# Side-chain changes in a minibinder against bacterial ribokinase

The starting design was a 90-residue minibinder that laid its β-sheet against strands, loops and helices of a bacterial ribokinase.

Target: MSDSARLRAAVVGSMNTDLVVRCDVLPIPGETVLGSDVERLPGGKGANQAAALARLGVATAMVSCVGRDEMGEWLLATLARHGADTSLVQRSERPTGTAFITVDAAGENEIVVAPGANTDLDLAQVDLDPFDVVLAQMEVSADTVEELARRTSSLILNVAPARPVSASTLRRCAVVIANELEARSLDMRELAHCVVTMGSRGAAHYSFGEIVAEAKPPVVDVIDTVGAGDVFCAAYASRYLQHDTPLEVLRFAVTAGSLATRAIGAQGSLPTTEEVQQWLALAS

Starting binder: MKIENNLSDDDKIKEIRLSRYGDYLFALIFNENGKAVLKVIVDFADKDEDEYFDLLKKIIFKYLKDDEDKERAKQAIKGFRKEGNAYRLP

Predicted complex (target, then binder):
Amino acid sequence: MSDSARLRAAVVGSMNTDLVVRCDVLPIPGETVLGSDVERLPGGKGANQAAALARLGVATAMVSCVGRDEMGEWLLATLARHGADTSLVQRSERPTGTAFITVDAAGENEIVVAPGANTDLDLAQVDLDPFDVVLAQMEVSADTVEELARRTSSLILNVAPARPVSASTLRRCAVVIANELEARSLDMRELAHCVVTMGSRGAAHYSFGEIVAEAKPPVVDVIDTVGAGDVFCAAYASRYLQHDTPLEVLRFAVTAGSLATRAIGAQGSLPTTEEVQQWLALAS
Amino acid sequence: MKIENNLSDDDKIKEIRLSRYGDYLFALIFNENGKAVLKVIVDFADKDEDEYFDLLKKIIFKYLKDDEDKERAKQAIKGFRKEGNAYRLP
Repeated sequence: MSDSARLRAAVVGSMNTDLVVRCDVLPIPGETVLGSDVERLPGGKGANQAAALARLGVATAMVSCVGRDEMGEWLLATLARHGADTSLVQRSERPTGTAFITVDAAGENEIVVAPGANTDLDLAQVDLDPFDVVLAQMEVSADTVEELARRTSSLILNVAPARPVSASTLRRCAVVIANELEARSLDMRELAHCVVTMGSRGAAHYSFGEIVAEAKPPVVDVIDTVGAGDVFCAAYASRYLQHDTPLEVLRFAVTAGSLATRAIGAQGSLPTTEEVQQWLALAS
Repeated sequence: MKIENNLSDDDKIKEIRLSRYGDYLFALIFNENGKAVLKVIVDFADKDEDEYFDLLKKIIFKYLKDDEDKERAKQAIKGFRKEGNAYRLP
């Protein structure tokens, strides 16, 4: 008996090492403060979404670029442990992407991103035909996003962080996912499908500016909201081509995003499809 | 299949917009005030594409009374089948 077809996804995006130091008060320009030991966490919206998608049981390939350094090897090993295929991750002479994060006692932070090897990603070397869905974010170049939109009809684009992207590129996307702030720069009336996330208020799906579905997440004990949006995007992509209705996809995605808030870090609490479905069954 | 019909006798149809979402076809029909007055969502999952577009057309024709609007819907469907992902007929 042949294997049944399994959804195959490519995640095109960034891979970063997040280096976190905690202090009492963030320094002002010119100041030196003493902080905690540095904590190393896997990051980058691309890696976060790929890890989440693989954890949901989707055959997931990461398409990215890391350096030929220890940080790059660590990110690849970490992502592979989540079950993602790292064989399409390219290697660059530039250092692996790094985010320098300082957090004060009040929870405020500053972040400086050294994109590094992420800027060397070359889609010309990548065959997208094997993939049913492509998930991307705005931590790669606008040219990369434009090329993806030309090369697949199943691009799900998370327009985070907010950056300029052409109207023609957006119109080619199968789905555009944005939070409320990011959505302010979109003309949703020109987009066939736009999904707006609203944190604890859930998410709404608009088609050409008309609301066609909305869903609210379950109540969970929130520990850390970091990465919840990335888990939402992965969960959305995981259900997009599974014959779910727009509402069912949205309910799955908001639920997955909420479950991700139960632990610290973007990759700290990645739900499985079974877990999300169990929570959906309780809410019904 | 889901149908939301808010057409009134006074509505003048301005735009017909078609798109694909996963295994679904969306048809949204807008009046001259920019309000969506007919929303049709059809599951075309994995079967005869001609059957699903014929079904979409039949449903839209059930609610559109004006022959000119029906012809615009036919042309919108024909254009959408050619282009594949999203279509707008002003």

Binder Tyr21 sat among target Val175, His193, His205, Tyr236, Tyr240 and Pro246, with binder Tyr24 and Phe26 nearby. Binder Arg17 and Arg88 formed salt bridges with target Glu190, and binder Lys39 formed one with target Glu210.

All structures and binding effects here are model predictions, and experiments might show otherwise. Each mutant was compared with its parent, the best design up to that point. Below, residues numbered above 90 belong to the target and the rest to the binder.

## 1. Asn85Lys

Loop residue Asn85 grazed target Ser153 and Arg172. Asn85Lys was predicted to leave binding as it was. The lysine lay near the likewise positive Arg172, apparently at little cost.

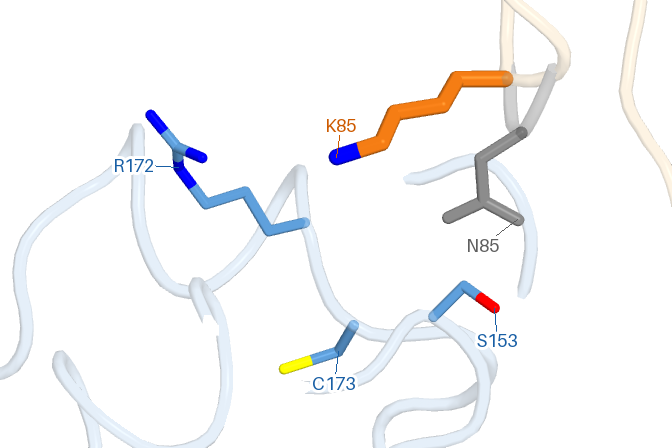
Asn85Lys, with the old side chain gray, the new one orange, and target Ser153, Arg172 and Cys173 blue. These views use one predicted model apiece and draw its polar contacts as dashes; the discussion ignores those that don't recur across predictions.

## 2. Leu28Ser/Ala45Leu

Leu28, on strand 3, rested against target Ser207 and Glu210, while loop residue Ala45 brushed His243. The pair of changes likely disfavored complex formation. Ser28 kept no stable contact and Arg17 lost its salt bridge, although Leu45 now met His243 and Arg88 met Phe208. Lost packing at position 28 may have been responsible, but neither change was tested alone.

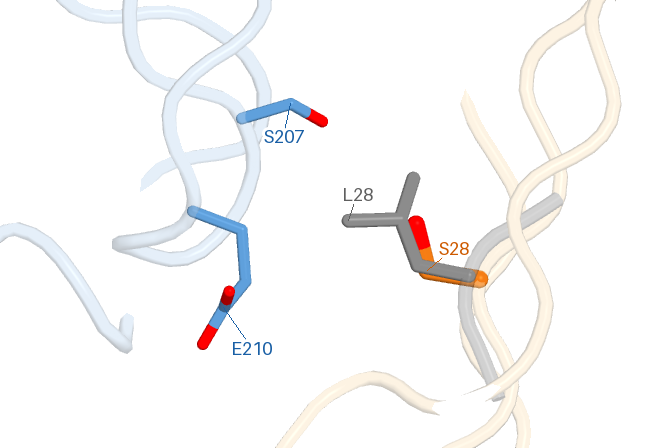
Leu28Ser with target Ser207 and Glu210.

## 3. Ala86Glu

Ala86, in a loop, just reached target Ala192 and Phe208. The mutant's modelled binding was on par with the parent's. Glu86 leaned on Phe208, a contact that seemed to add little.

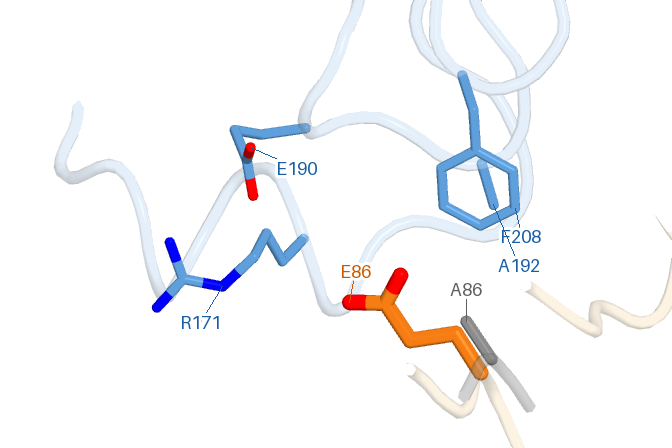
Ala86Glu with target Arg171, Glu190, Ala192 and Phe208.

## 4. Leu28Ile

Leu28, lying against target Ser207 and Glu210, was exchanged for its β-branched isomer. The change was computed to be affinity-neutral. Ile28 kept both contacts, probably because it offered similar nonpolar bulk.

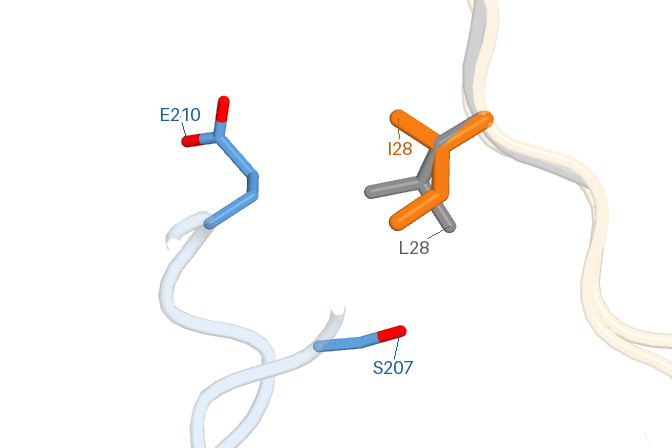
Leu28Ile with target Ser207 and Glu210.

## 5. Leu28Lys

The same leucine over target Ser207 and Glu210 became a lysine. This was predicted to weaken binding greatly. The complex could not be modelled with confidence, so no contacts explain the result. Possibly a partly buried charge cost more than nearby Glu210 could repay.

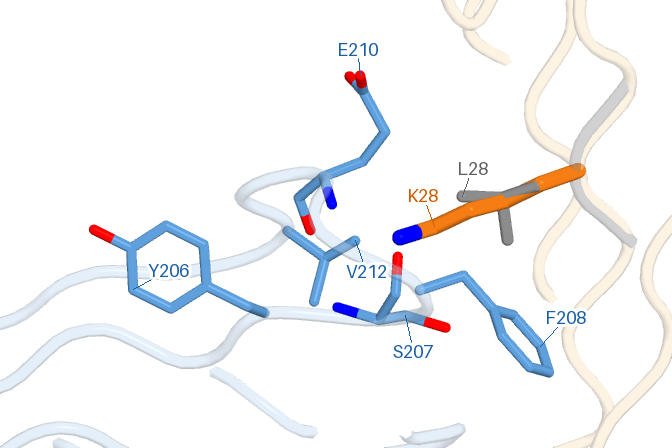
Leu28Lys laid onto the parent's pose, with target Tyr206, Ser207, Phe208, Glu210 and Val212.

## 6. Arg88Lys

Loop residue Arg88 formed a salt bridge with target Glu190. Arg88Lys likely left complex formation unaffected. Lys88 only skimmed Glu190, and Tyr24 lost its hydrogen bond to the Thr245 backbone, suggesting that neither interaction was essential.

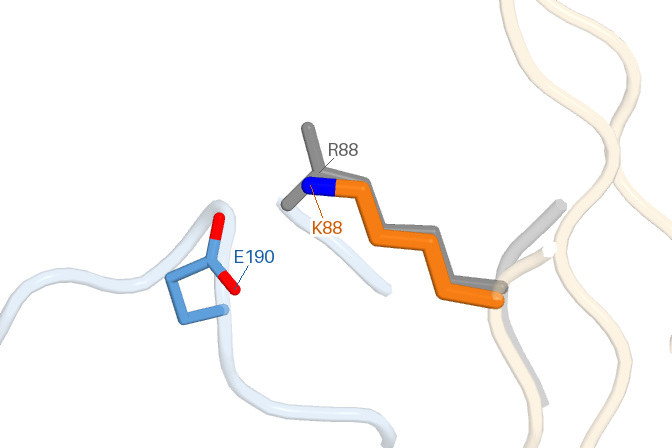
Arg88Lys with target Glu190.

## 7. Phe26Ile/Ala45Leu

Phe26, on strand 3, covered target His193, Ser207, Val212 and Pro246, and Ala45 lightly touched His243. The mutant's predicted binding was weaker than the parent's. Ile26 made only faint contact with His193 and Ser207, Tyr24 came away from Pro246, and Leu45 settled against His243. Losing the ring was a plausible cause, though this mutant could not separate the changes.

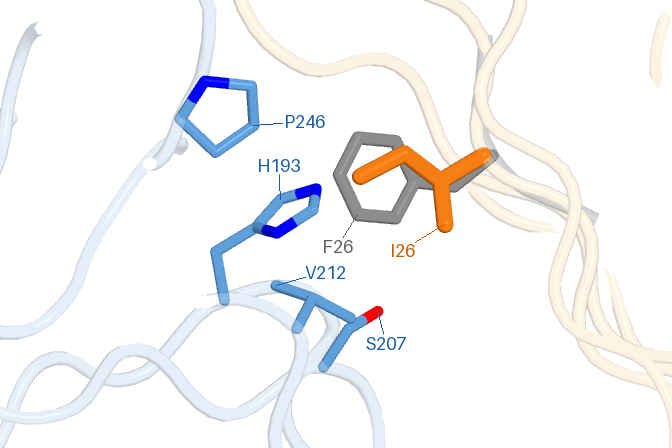
Phe26Ile with target His193, Ser207, Val212 and Pro246.

## 8. Asn85Ser

Asn85, at the fringe of target Ser153 and Arg172, was shortened to serine. The prediction was affinity-neutral. Ser85 had no lasting contact, so the asparagine had probably contributed little.

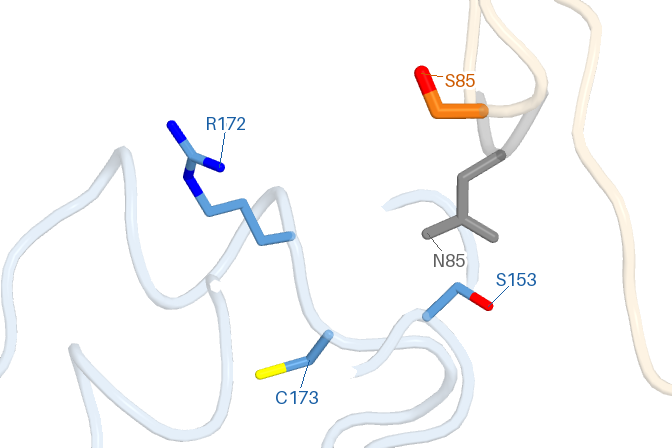
Asn85Ser with target Ser153, Arg172 and Cys173.

## 9. Asp46Gly

Loop residue Asp46 had no persistent partner on the target. Asp46Gly was expected to leave binding unchanged. Gly46 found no partner either, and the loop apparently tolerated losing the charge.

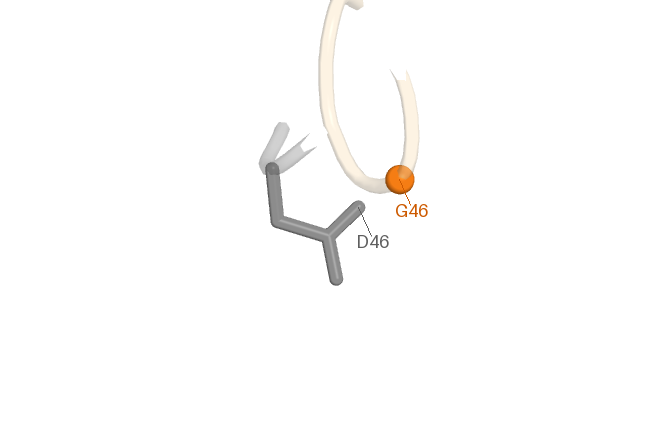
Asp46Gly, with no target residue near enough to draw.

## 10. Leu7Ile/Leu28Ile

Leu7 lay in a loop without regular target contact, whereas Leu28 met Ser207 and Glu210. Together the changes likely had little effect on complex formation. Ile7 stayed out of the interface and Ile28 retained both neighbors, consistent with Leu28Ile alone.

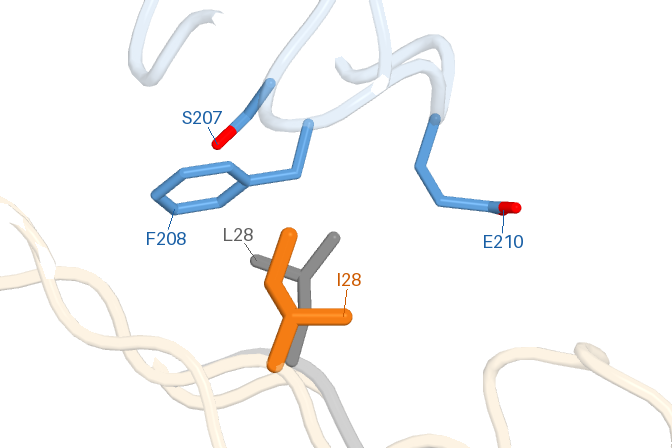
Leu28Ile with target Ser207, Phe208 and Glu210.

## 11. Arg17His/Ala36Arg

Arg17, on strand 2, paired with target Glu190, hydrogen-bonded to the Arg189 backbone and lay against Phe208. Loop residue Ala36 touched Glu210. The mutant's computed binding was far weaker than the parent's.

His17 kept only Phe208. Arg36 gained a salt bridge to Glu210, but Lys39 lost its bridge and packing there, and Tyr24 left Pro246. The new arginine may simply have displaced Lys39 while the shorter histidine fell short of Glu190, though each change's share was unresolved.

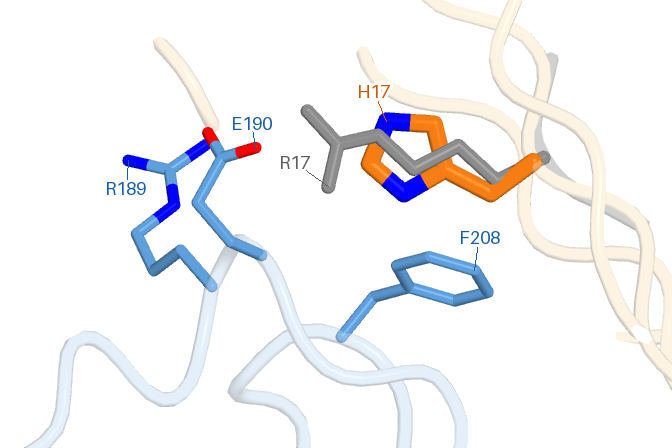
Arg17His with target Arg189, Glu190 and Phe208.

## 12. Phe26Ile

Phe26, spanning target His193, Ser207, Val212 and Pro246, was now changed alone. The change was predicted to reduce affinity. Ile26 merely grazed His193 and Ser207, and Tyr24 lost its bond to the Thr245 backbone. The setback thus did not require Ala45Leu; isoleucine probably lacked the reach and flat face needed to cover this patch.

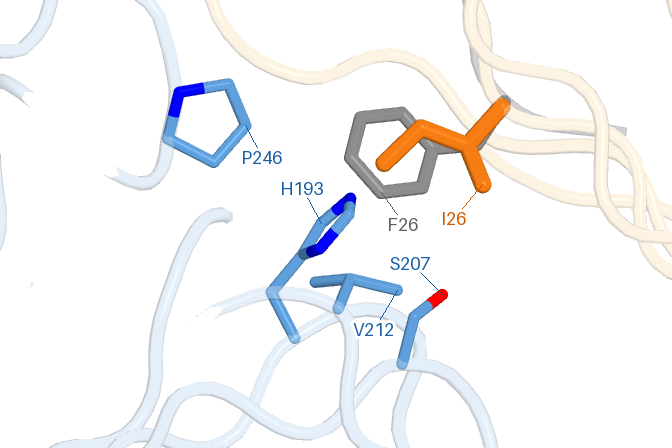
Phe26Ile with target His193, Ser207, Val212 and Pro246.

## 13. Ala45Pro/Ala86Ile

Both loop alanines made marginal contacts, Ala45 with target His243 and Ala86 with Ala192 and Phe208. The changes likely left complex formation much the same. Ile86 nestled against Ala192 and Phe208, while Pro45 held no contact and Asp23 lost its bond to the His243 backbone. The gain and losses may have cancelled, or all been minor.

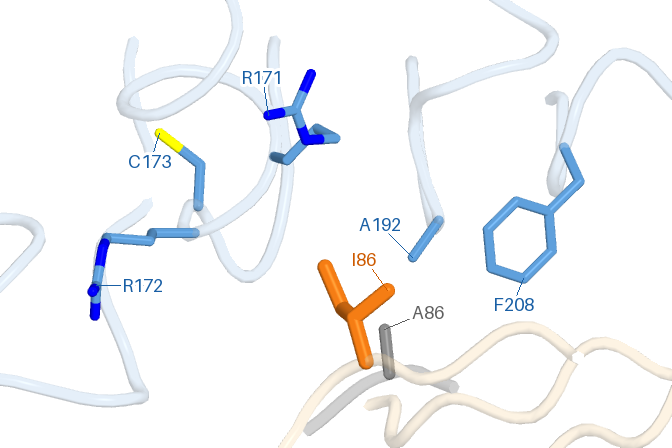
Ala86Ile with target Arg171, Arg172, Cys173, Ala192 and Phe208.

## 14. Asp23Leu

Asp23, in the loop between strands 2 and 3, touched target His243 and hydrogen-bonded to its side chain and backbone. Asp23Leu was predicted to strengthen binding, and the mutant became the parent. Leu23 gave up those bonds but lay along Leu241, Gln242 and His243. Broader nonpolar contact probably outweighed bonds that required stripping water from a carboxylate.

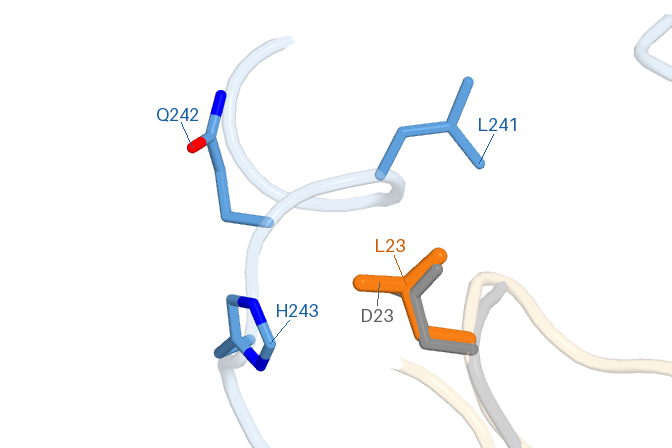
Asp23Leu with target Leu241, Gln242 and His243.

## 15. Tyr21Phe/Asp43Pro

Tyr21, on strand 2, filled the site lined by target Val175, His193, His205, Tyr236, Tyr240 and Pro246, and hydrogen-bonded to Tyr236. Asp43, on strand 4, brushed His243. The pair likely favored complex formation, and both were carried forward with Asp23Leu.

Phe21 kept the ring's contacts without the hydrogen bond, and Pro43 had no stable target contact. Arg88 approached the positive Arg171, and Arg17 lost its bond to the Arg189 backbone. The site may prefer a less polar ring, or proline may have stiffened the binder; neither change could be credited alone.

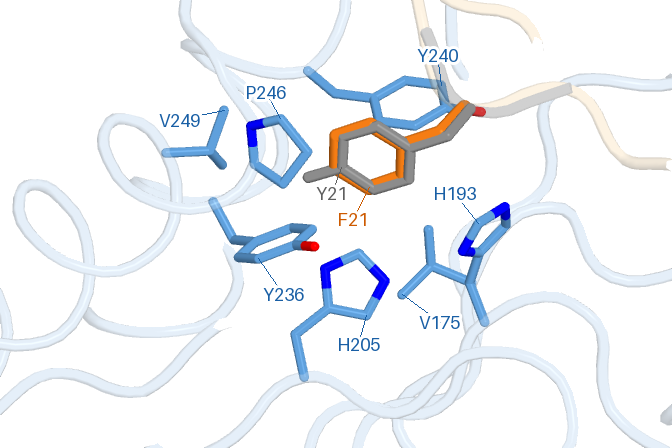
Tyr21Phe with target Val175, His193, His205, Tyr236, Tyr240, Pro246 and Val249.

## 16. Ser19His/Gly22Met

Ser19, on strand 2, fitted against target Ala192, His193 and Phe208 and hydrogen-bonded to His193. The backbone of loop residue Gly22 bonded to Tyr240. The mutant's modelled binding was far weaker than the parent's, and the parent was kept. No reliable placement emerged, leaving its contacts unknown. Histidine may have crowded the interface, or methionine may have strained a turn suited to glycine.

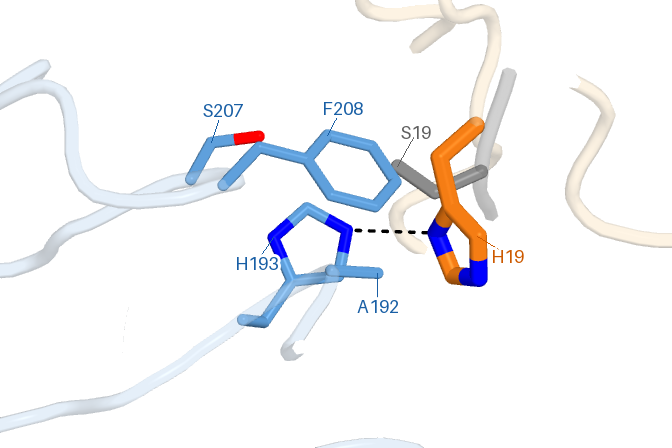
Ser19His with target Ala192, His193, Ser207 and Phe208.

## The final design

The best design was Tyr21Phe/Asp23Leu/Asp43Pro. It was predicted to bind better than the starting design, with a confidently modelled interface.

Final binder: MKIENNLSDDDKIKEIRLSRFGLYLFALIFNENGKAVLKVIVPFADKDEDEYFDLLKKIIFKYLKDDEDKERAKQAIKGFRKEGNAYRLP

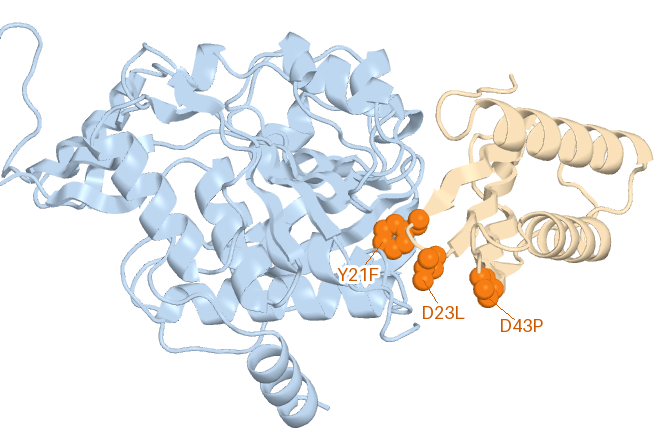
The final complex, with the target pale blue, the binder pale orange and the side chains from Tyr21Phe/Asp23Leu/Asp43Pro as orange spheres.

## What this target wants from a binder

The predictions favored a largely nonpolar face on binder strands 2 and 3 and their connecting loop. It had an aromatic ring at 21 beside target Tyr236 and Tyr240, phenylalanine at 26 across His193 and Val212, leucine at 23 along Leu241 to His243, and leucine or isoleucine at 28 against Ser207 and Glu210. Binder Tyr24 also lined this face but was never varied.

They also favored retaining small Ser19 and Gly22, and the salt bridges from binder Arg17 and Lys39 to target Glu190 and Glu210, although that evidence came from paired changes. Binder loop positions 46, 85, 86 and 88 tolerated the substitutions tried, without predicted gain.

The predictions argued against lysine at 28, isoleucine at 26 and the pairs Leu28Ser/Ala45Leu, Arg17His/Ala36Arg and Ser19His/Gly22Met. A nearby target glutamate was not reason enough to add a positive charge to the binder.